# Fitting a minibinder to a DUF1476 protein

A phenylalanine juts from one helix of the target, an oily ring in a stretch crowded with charged side chains. It belongs to a DUF1476 domain-containing protein from Alphaproteobacteria, which we pair here with an 88-residue minibinder.

Target sequence: MSSFEKREEGFEKKFALDEEQRFKAFARRNKLLGLWAAEKLGLSGDGAAAYAKDVVTADFEESGDGDVLRKVTRDLADKGVSEQDIRVKMDELMAEAAAQVKAGT

Starting binder: PSLEELERRIRAAQRRLAHAEPDDQVKLMGEIMRYEAEFARVAEAKGGDPEDMRLLERLERETLSVLKRAAGRDMDAFLAADDVPRAR

The two are predicted to dock like this:
């Protein structure tokens, strides 16, 4: 099995997104995650929007989801939300974000 | 394209990204990601030389650094460039 064939069965094949759409979907997933976490933090309006921007920005520090996951886990540490809960939510929001980007392309 | 040509294309696109408006930032990121993916494929096909893989990692970090500065000029506009009305 070539790496090309494995890649076709990965994220891009599952959601049928090109690289630009994939980038959009990740940024949108992080915005949605930030809004969800902001609700858990008791933030609303401008505060929730600002937190969501911080979550999106966290992803610019390294490839992958590591910085985003660490930030949100740290921020929700005393809110009864586990790291695993956040991983599950990120997967749910990834599917939602991919659908929104595909619909809007 | 050779690894050298791909590096040149990536660096040229990074320079454009540094000064790009939000709509073009998203488009340029797509372009850079395609070149970086091709760089990875070519480097692996040539045996995965550690120097080539380190160069790719450096290029990827540079890309993210440029994006952080460019998008940071107006994060509201950056997020609006890929925004659609939320369904909730």
């Amino acid at each position: 099995m070539s790496s090309f064939e494995k890649r076709e069965e990965g994220f891009e094949k599952k959601f049928a997104l090109d690289e630009e759409q994939r980038f959009k979907a990740f940024a949108r997933r992080n915005k949605l995650l930030g809004l969800w976490a902001a609700e858990k933090l008791g933030l609303s309006g401008d505060g929730a929007a600002a937190y969501a921007k911080d979550v999106v920005t966290a992803d610019f520090e390294e490839s992958g989801d590591g910085d985003v996951l660490r930030k949100v886990t740290r921020d929700l540490a005393d809110k009864g939300v586990s790291e695993q809960d956040i991983r599950v939510k990120m997967d749910e929001l990834m599917a939602e974000a991919a659908a929104q980007v595909k619909a809007g392309t | 394209p050779s690894l050298e040509e791909l590096e040149r294309r990536i660096r040229a696109a990074q320079r454009r990204l540094a000064h790009a408006e939000p709509d073009d930032q998203v488009k340029l990121m797509g372009e850079i990601m395609r070149y970086e993916a091709e760089f990875a494929r070519v480097a692996e096909a040539k045996g995965g030389d550690p120097e080539d893989m380190r160069l790719l990692e450096r290029l990827e970090r540079e890309t993210l650094s440029v994006l952080k500065r460019a998008a940071g000029r107006d994060m509201d506009a950056f997020l609006a460039a890929d925004d659609v009305p939320r369904a909730r």

That ring is target F23. The binder meets it and the surrounding surface with helices 2, 3 and 4. Each step makes one substitution in the reference, meaning the best design so far, beginning with the starting binder. All structures and binding changes are computed predictions, and none is measured.

## 1. M75->Q

Binder M75, on helix 4, rests against target K53 and V56. What does M75->Q do to affinity?

Predicted affinity falls sharply, and the binder can no longer be placed reliably. Glutamine is similar in length, but its polar amide is probably a poor partner for valine and the hydrocarbon stem of lysine.

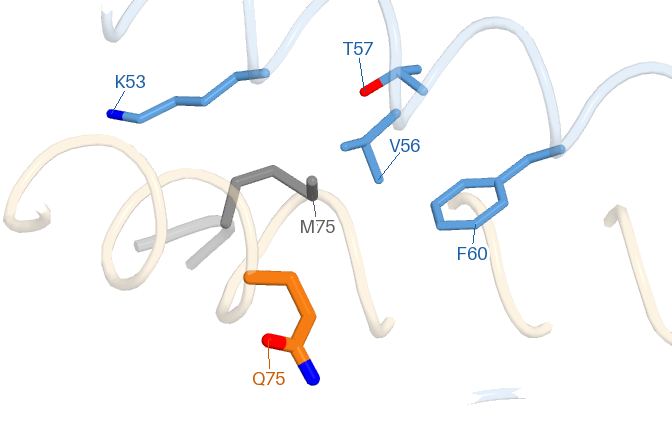
M75->Q laid onto the reference pose, with the old side chain gray, the new one orange, and target K53, V56, T57 and F60 blue. The close-ups each come from a single predicted structure, whose polar contacts are dashed; the text counts only contacts that most of the models share.

## 2. M33->K

On helix 2, binder M33 lies against target E19 and F23. Does M33->K weaken or strengthen binding?

It weakens predicted binding. The binder shifts, and the lysine leaves F23 and merely grazes E19. An opposite charge nearby apparently cannot make up for lost nonpolar contact with the ring.

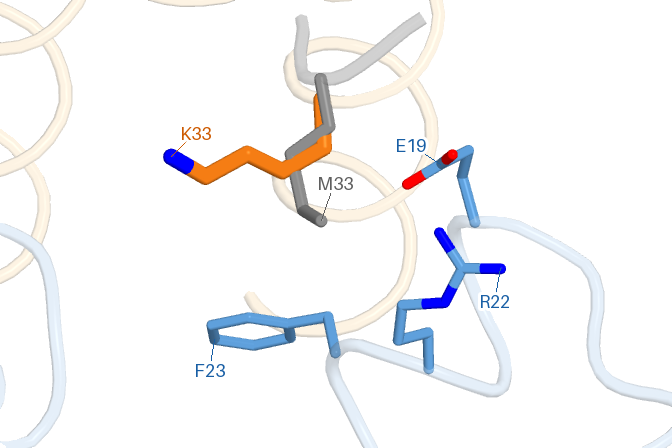
M33->K beside target E19, R22 and F23.

## 3. L67->E

Binder L67, on helix 3, touches the rings of target F23 and F60. After L67->E, does binding go down?

Yes, predicted binding drops steeply, and no dependable arrangement emerges. The likely cost is pulling a charged group out of water and setting it against aromatic rings.

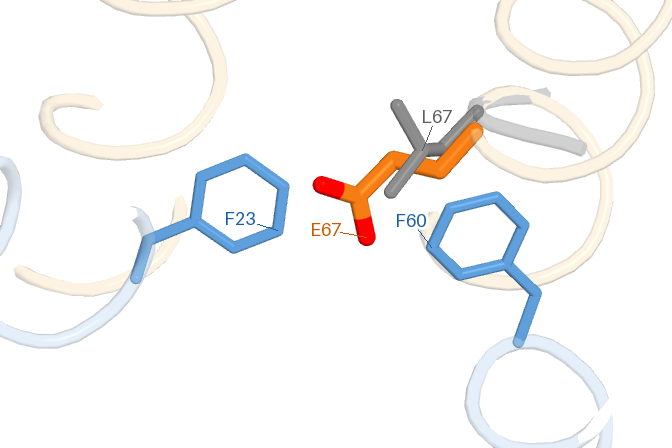
L67->E laid onto the reference pose, with target F23 and F60.

## 4. V84->R

Binder V84, in the loop after helix 4, only brushes target Q100 and G104. Is the V84->R variant a weaker or stronger partner?

Stronger, the prediction suggests, and it becomes the reference. R84 makes a backbone hydrogen bond with target K24, while binder D76 and L79 gain packing against target K53. Arginine may suit this polar edge better and help helix 4 settle.

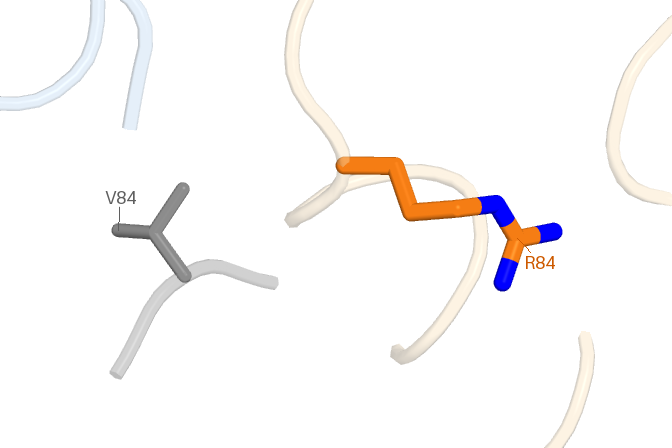
V84->R, with the old binder laid onto the new pose and no target residue near enough to draw.

## 5. D82->W

Binder D82, on helix 4, leans on target K24. Does the D82->W variant outperform the reference?

No, their predicted binding is about the same, so D82 stays. Tryptophan reaches target F23, K24, A27, V56 and F60 and hydrogen-bonds to the F23 backbone. Elsewhere, binder R86 gains a salt bridge to target E20, but binder V26 loses E20 and binder L67 loses F23. The gains and losses may simply cancel.

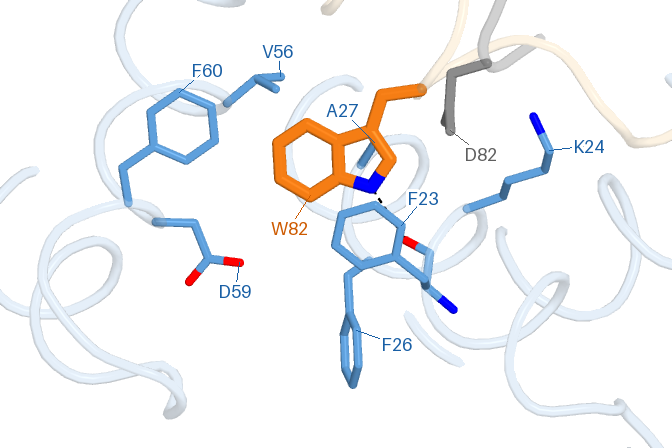
D82->W among target F23, K24, A27, V56 and F60.

## 6. F78->D

Binder F78, on helix 4, nestles against target F23 and F60. How does F78->D affect affinity?

Computed affinity decreases greatly, leaving the binder's position uncertain. A short, charged aspartate presumably leaves a gap in the aromatic cluster and has nothing there to pair with.

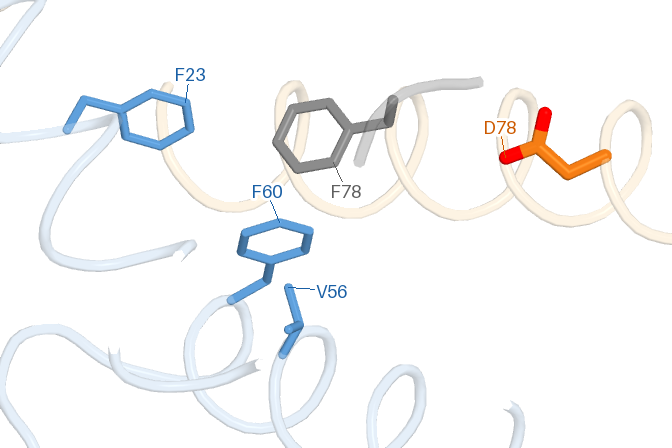
F78->D laid onto the reference pose, with target F23, V56 and F60.

## 7. L67->F

Binder L67 sits by the same target rings, touching F23 and F60. Does L67->F loosen or tighten binding?

It loosens predicted binding severely, and no trustworthy complex results. Since glutamate also fares badly here, the position seems to need leucine's shape as well as its nonpolar character.

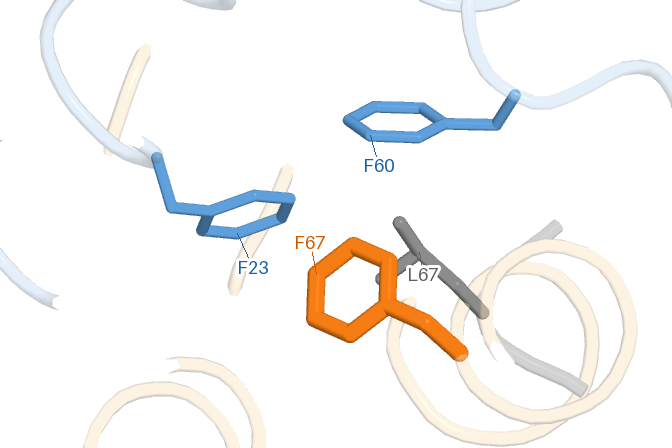
L67->F next to target F23 and F60.

## 8. D83->K

Binder D83, on helix 4, forms salt bridges with target R28 and K31, plus a backbone hydrogen bond with R28. Does binding fall after D83->K?

Yes, it is predicted to fall a long way, with no clear placement for the binder. Reversing the charge probably turns attraction to these basic residues into repulsion.

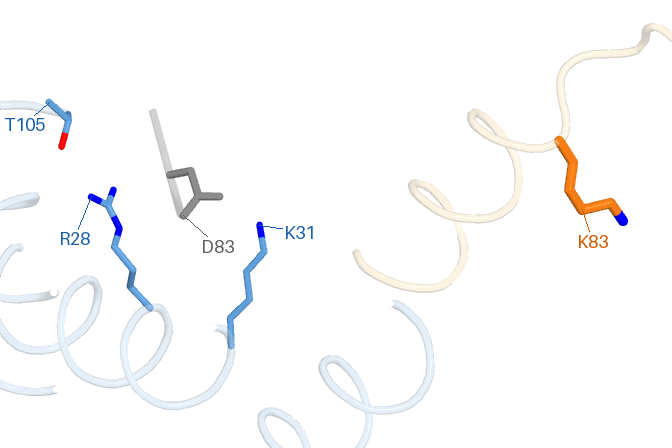
D83->K laid onto the reference pose, with target R28, K31 and T105.

## 9. R84->W

In the binder's loop, R84 has its backbone hydrogen bond with target K24. Does R84->W make a weaker or stronger partner?

A much weaker one, by prediction, and its contacts are too uncertain to read. Arginine outranks both valine and tryptophan, suggesting that this spot prefers a flexible, positively charged side chain to a hydrophobic one.

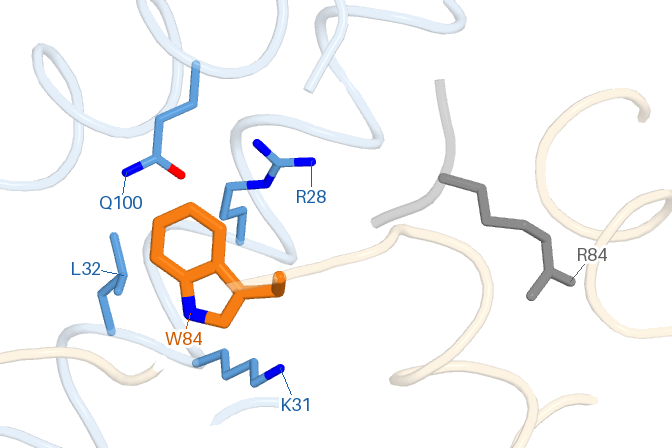
R84->W laid onto the reference pose, with target R28, K31, L32 and Q100.

## 10. K27->R

Binder K27, on helix 2, just skims target E20. Does the K27->R variant bind better than the reference?

Yes, it is predicted to, and the reference now carries both R27 and R84. The arginine still only skims E20, and binder D76 loses its packing on target K53 while keeping the salt bridge. These contacts do not explain the gain.

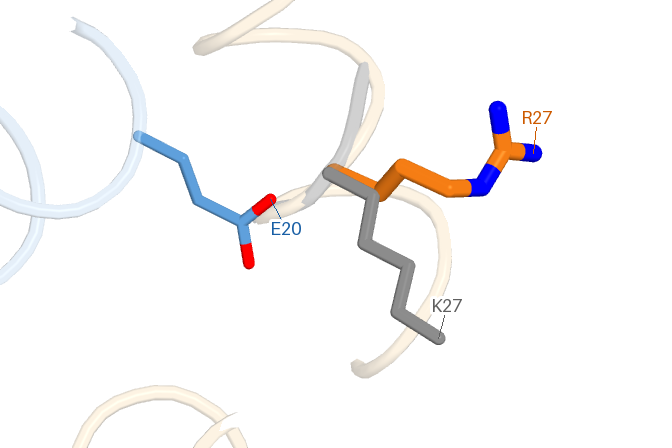
K27->R near target E20.

## 11. D76->G

Binder D76 makes that salt bridge to target K53 from helix 4. What happens to affinity with D76->G?

Modelled affinity drops heavily, and the binder finds no convincing seat. Glycine removes the charge pair and also tends to destabilize helices, so either effect could be responsible.

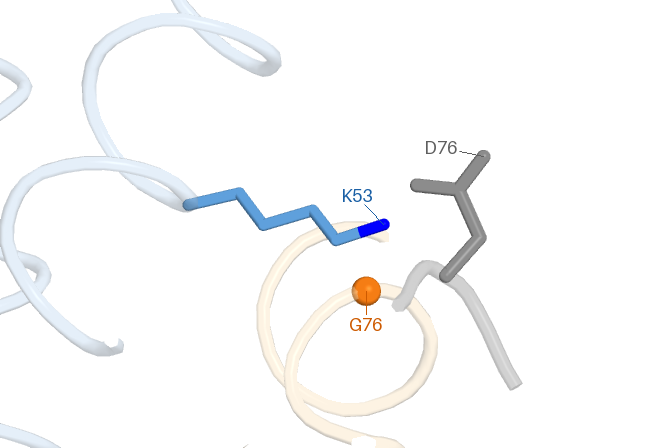
D76->G opposite target K53.

## 12. M33->Q

In the current reference, binder M33 contacts target F4 as well as E19 and F23. Does M33->Q weaken or strengthen binding?

It greatly weakens predicted binding. Glutamine keeps F4 but lets go of E19 and F23, and binder L64 parts from target S63. As with lysine, a polar tip seems unable to replace methionine against F23.

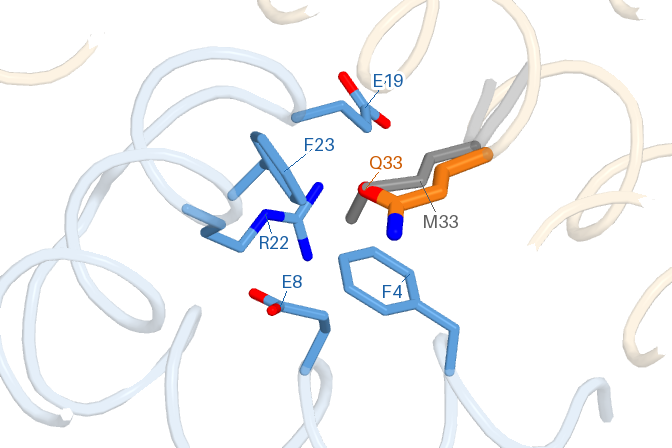
M33->Q with target F4, E8, E19, R22 and F23.

## 13. M75->I

Binder M75 still lies along target K53 and V56. With M75->I, does binding decline?

Yes, computed binding declines steeply, and the docking becomes unreliable. Isoleucine is nonpolar but shorter and branched near the backbone. Together with the glutamine result, this suggests a need for both flexible reach and a nonpolar tip.

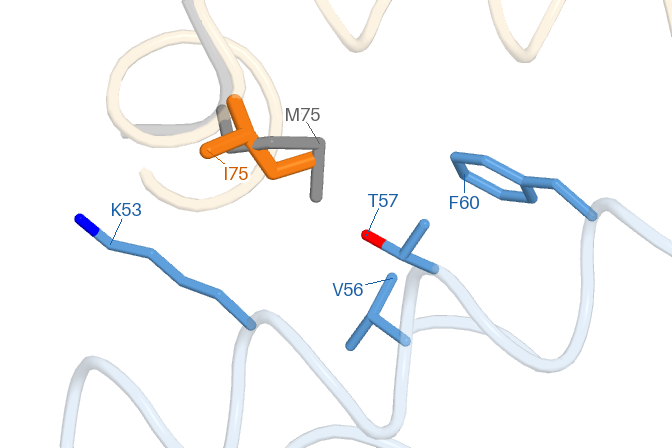
M75->I beside target K53, V56, T57 and F60.

## 14. D83->S

Binder D83 pairs its negative charge with target R28 and K31. Is the D83->S variant a weaker or stronger partner?

Far weaker, according to the prediction. Serine makes only glancing contact with target R28 and T105, and the salt bridges vanish. A neutral replacement is costly just as a positive one is, so the negative charge itself probably matters.

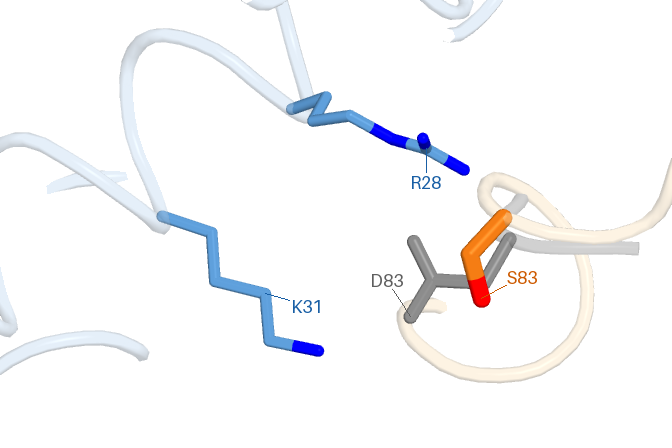
D83->S facing target R28 and K31.

## 15. R86->Q

From the binder's terminal loop, R86 forms salt bridges with target D18 and E20 and rests on E20. Does the R86->Q variant outdo the reference?

No, its predicted binding is worse. Glutamine only brushes target K24, G104 and T105. Binder R84 loses its hydrogen bond, and binder P85 and A37 lose target G104 and E5, respectively. The charge pairs likely help pin the loop in place.

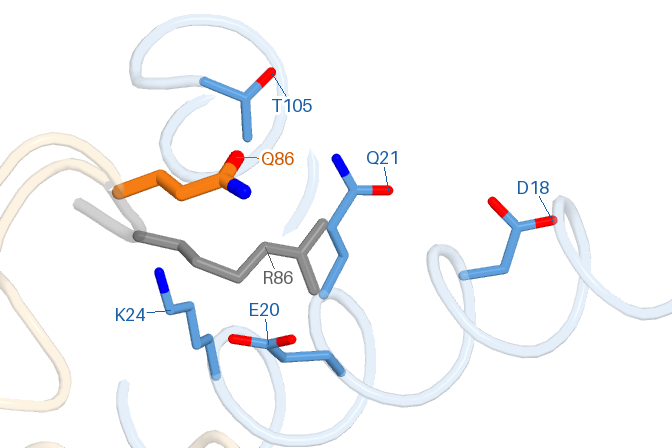
R86->Q with target D18, E20, Q21, K24 and T105.

## 16. D82->Y

Binder D82 continues to rest on target K24. What effect does D82->Y have on affinity?

Predicted affinity decreases sharply. Tyrosine contacts target F23, K24, A27 and V56 and hydrogen-bonds to the A27 backbone. Binder M75 and R86 gain contacts, while binder M33, A37 and A40 lose theirs with the target's N-terminal stretch. The ring may fit awkwardly, though size alone cannot be the reason, since the larger tryptophan is tolerated in an earlier reference.

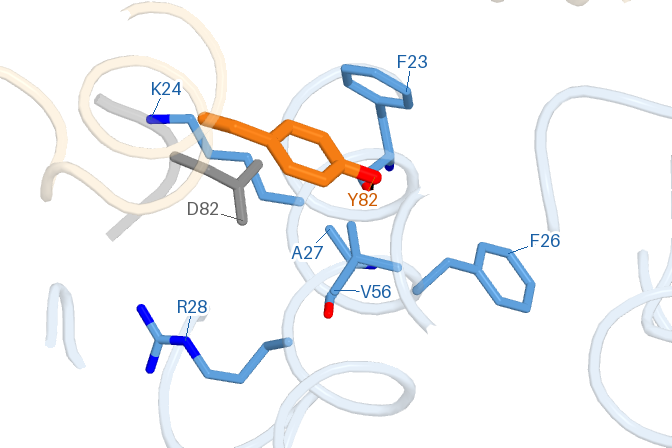
D82->Y among target F23, K24, A27, R28 and V56.

## 17. D82->F

Phenylalanine offers the same ring without the hydroxyl where binder D82 meets target K24. Does D82->F weaken or strengthen binding?

It weakens modelled binding, though less than tyrosine does. F82 lies against target F23, K24 and A27 and makes a backbone hydrogen bond with R28, while binder A37 and A40 again lose the target's N-terminal stretch. The contacts do not clearly explain the order of the three aromatics.

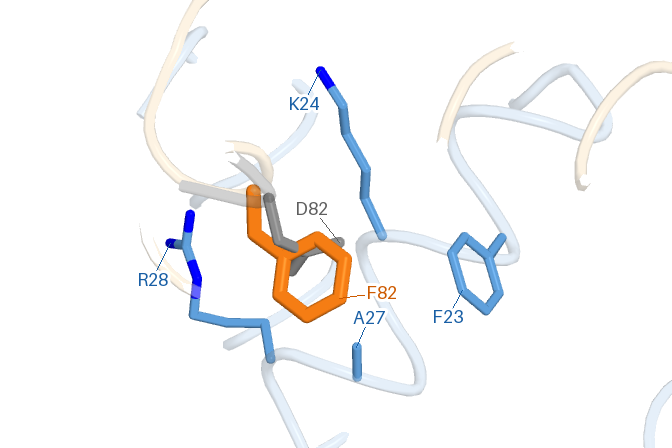
D82->F beside target F23, K24, A27 and R28.

## 18. R34->N

Binder R34, on helix 2, stretches along target E19. After R34->N, does binding go down?

Yes, it is expected to go far down, and the complex has no reliable geometry. Asparagine is probably too short to keep the contact, and it lacks a positive charge to complement this acidic patch.

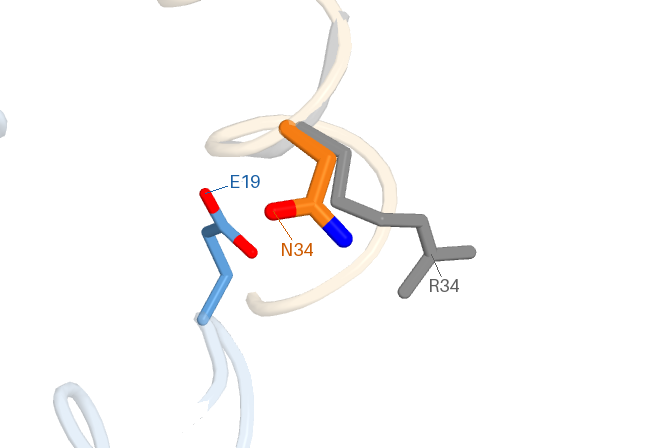
R34->N laid onto the reference pose, with target E19.

## 19. D82->V

Valine is close in size to binder D82, which touches target K24, but is branched and nonpolar. Is the D82->V variant a weaker or stronger partner?

Much stronger, the prediction indicates, and it becomes the reference. V82 tucks against target K24 and A27 and makes a backbone hydrogen bond with R28. A compact nonpolar group seems to fill this spot without pressing on target F23, which all three aromatics reach. Contacts with the target's N-terminal stretch disappear here too, so their loss is unlikely to explain the tyrosine and phenylalanine results.

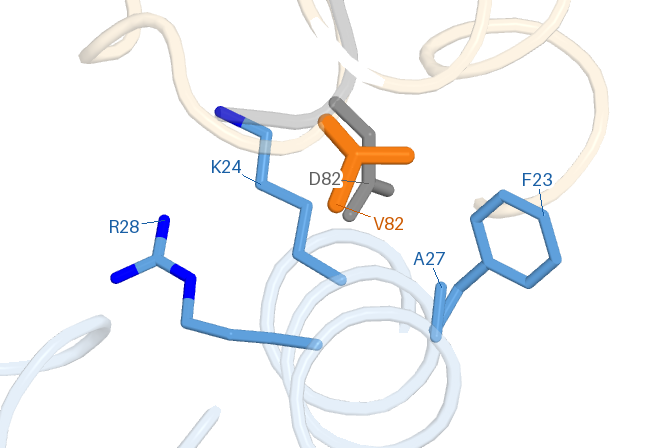
D82->V with target F23, K24, A27 and R28.

## What this target wants from a binder

The best design of the series combines V84->R, K27->R and D82->V. Its predicted binding is far better than that of the start, and its interface is modelled with confidence.

Final binder: PSLEELERRIRAAQRRLAHAEPDDQVRLMGEIMRYEAEFARVAEAKGGDPEDMRLLERLERETLSVLKRAAGRDMDAFLAAVDRPRAR

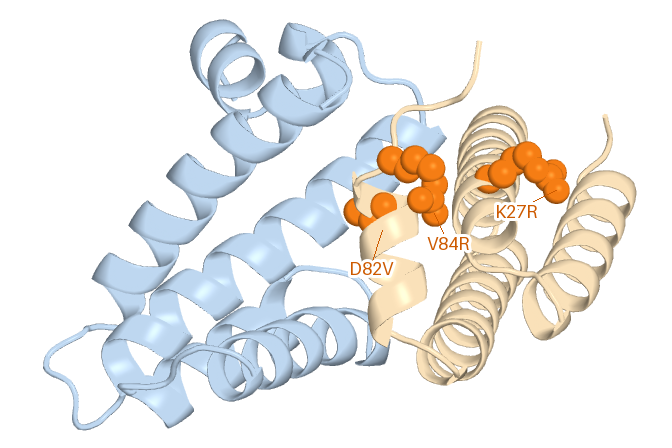
The whole final complex, with the target pale blue, the binder pale orange and the side chains that differ from the start as orange spheres.

The predictions favor a closely fitted nonpolar center. Binder V26, M29 and M33 cover target F23, binder L67 and F78 span F23 and F60, and binder M75 and L79 cover target V56. At binder position 82, they prefer a compact valine against target K24 and A27.

Around that center they favor complementary charges: binder D76 with target K53, binder D83 with target R28 and K31, binder R34 beside target E19, and binder R86 with target D18 and E20. Arginine is also preferred at binder positions 27 and 84, for less certain reasons.

They count against polar replacements at binder positions 33, 67, 75 and 78, and against removing or reversing the paired charges. Even nonpolar swaps are costly at 67 and 75, where shape appears to matter, and aromatic rings at 82 touch more of the target without improving predicted binding.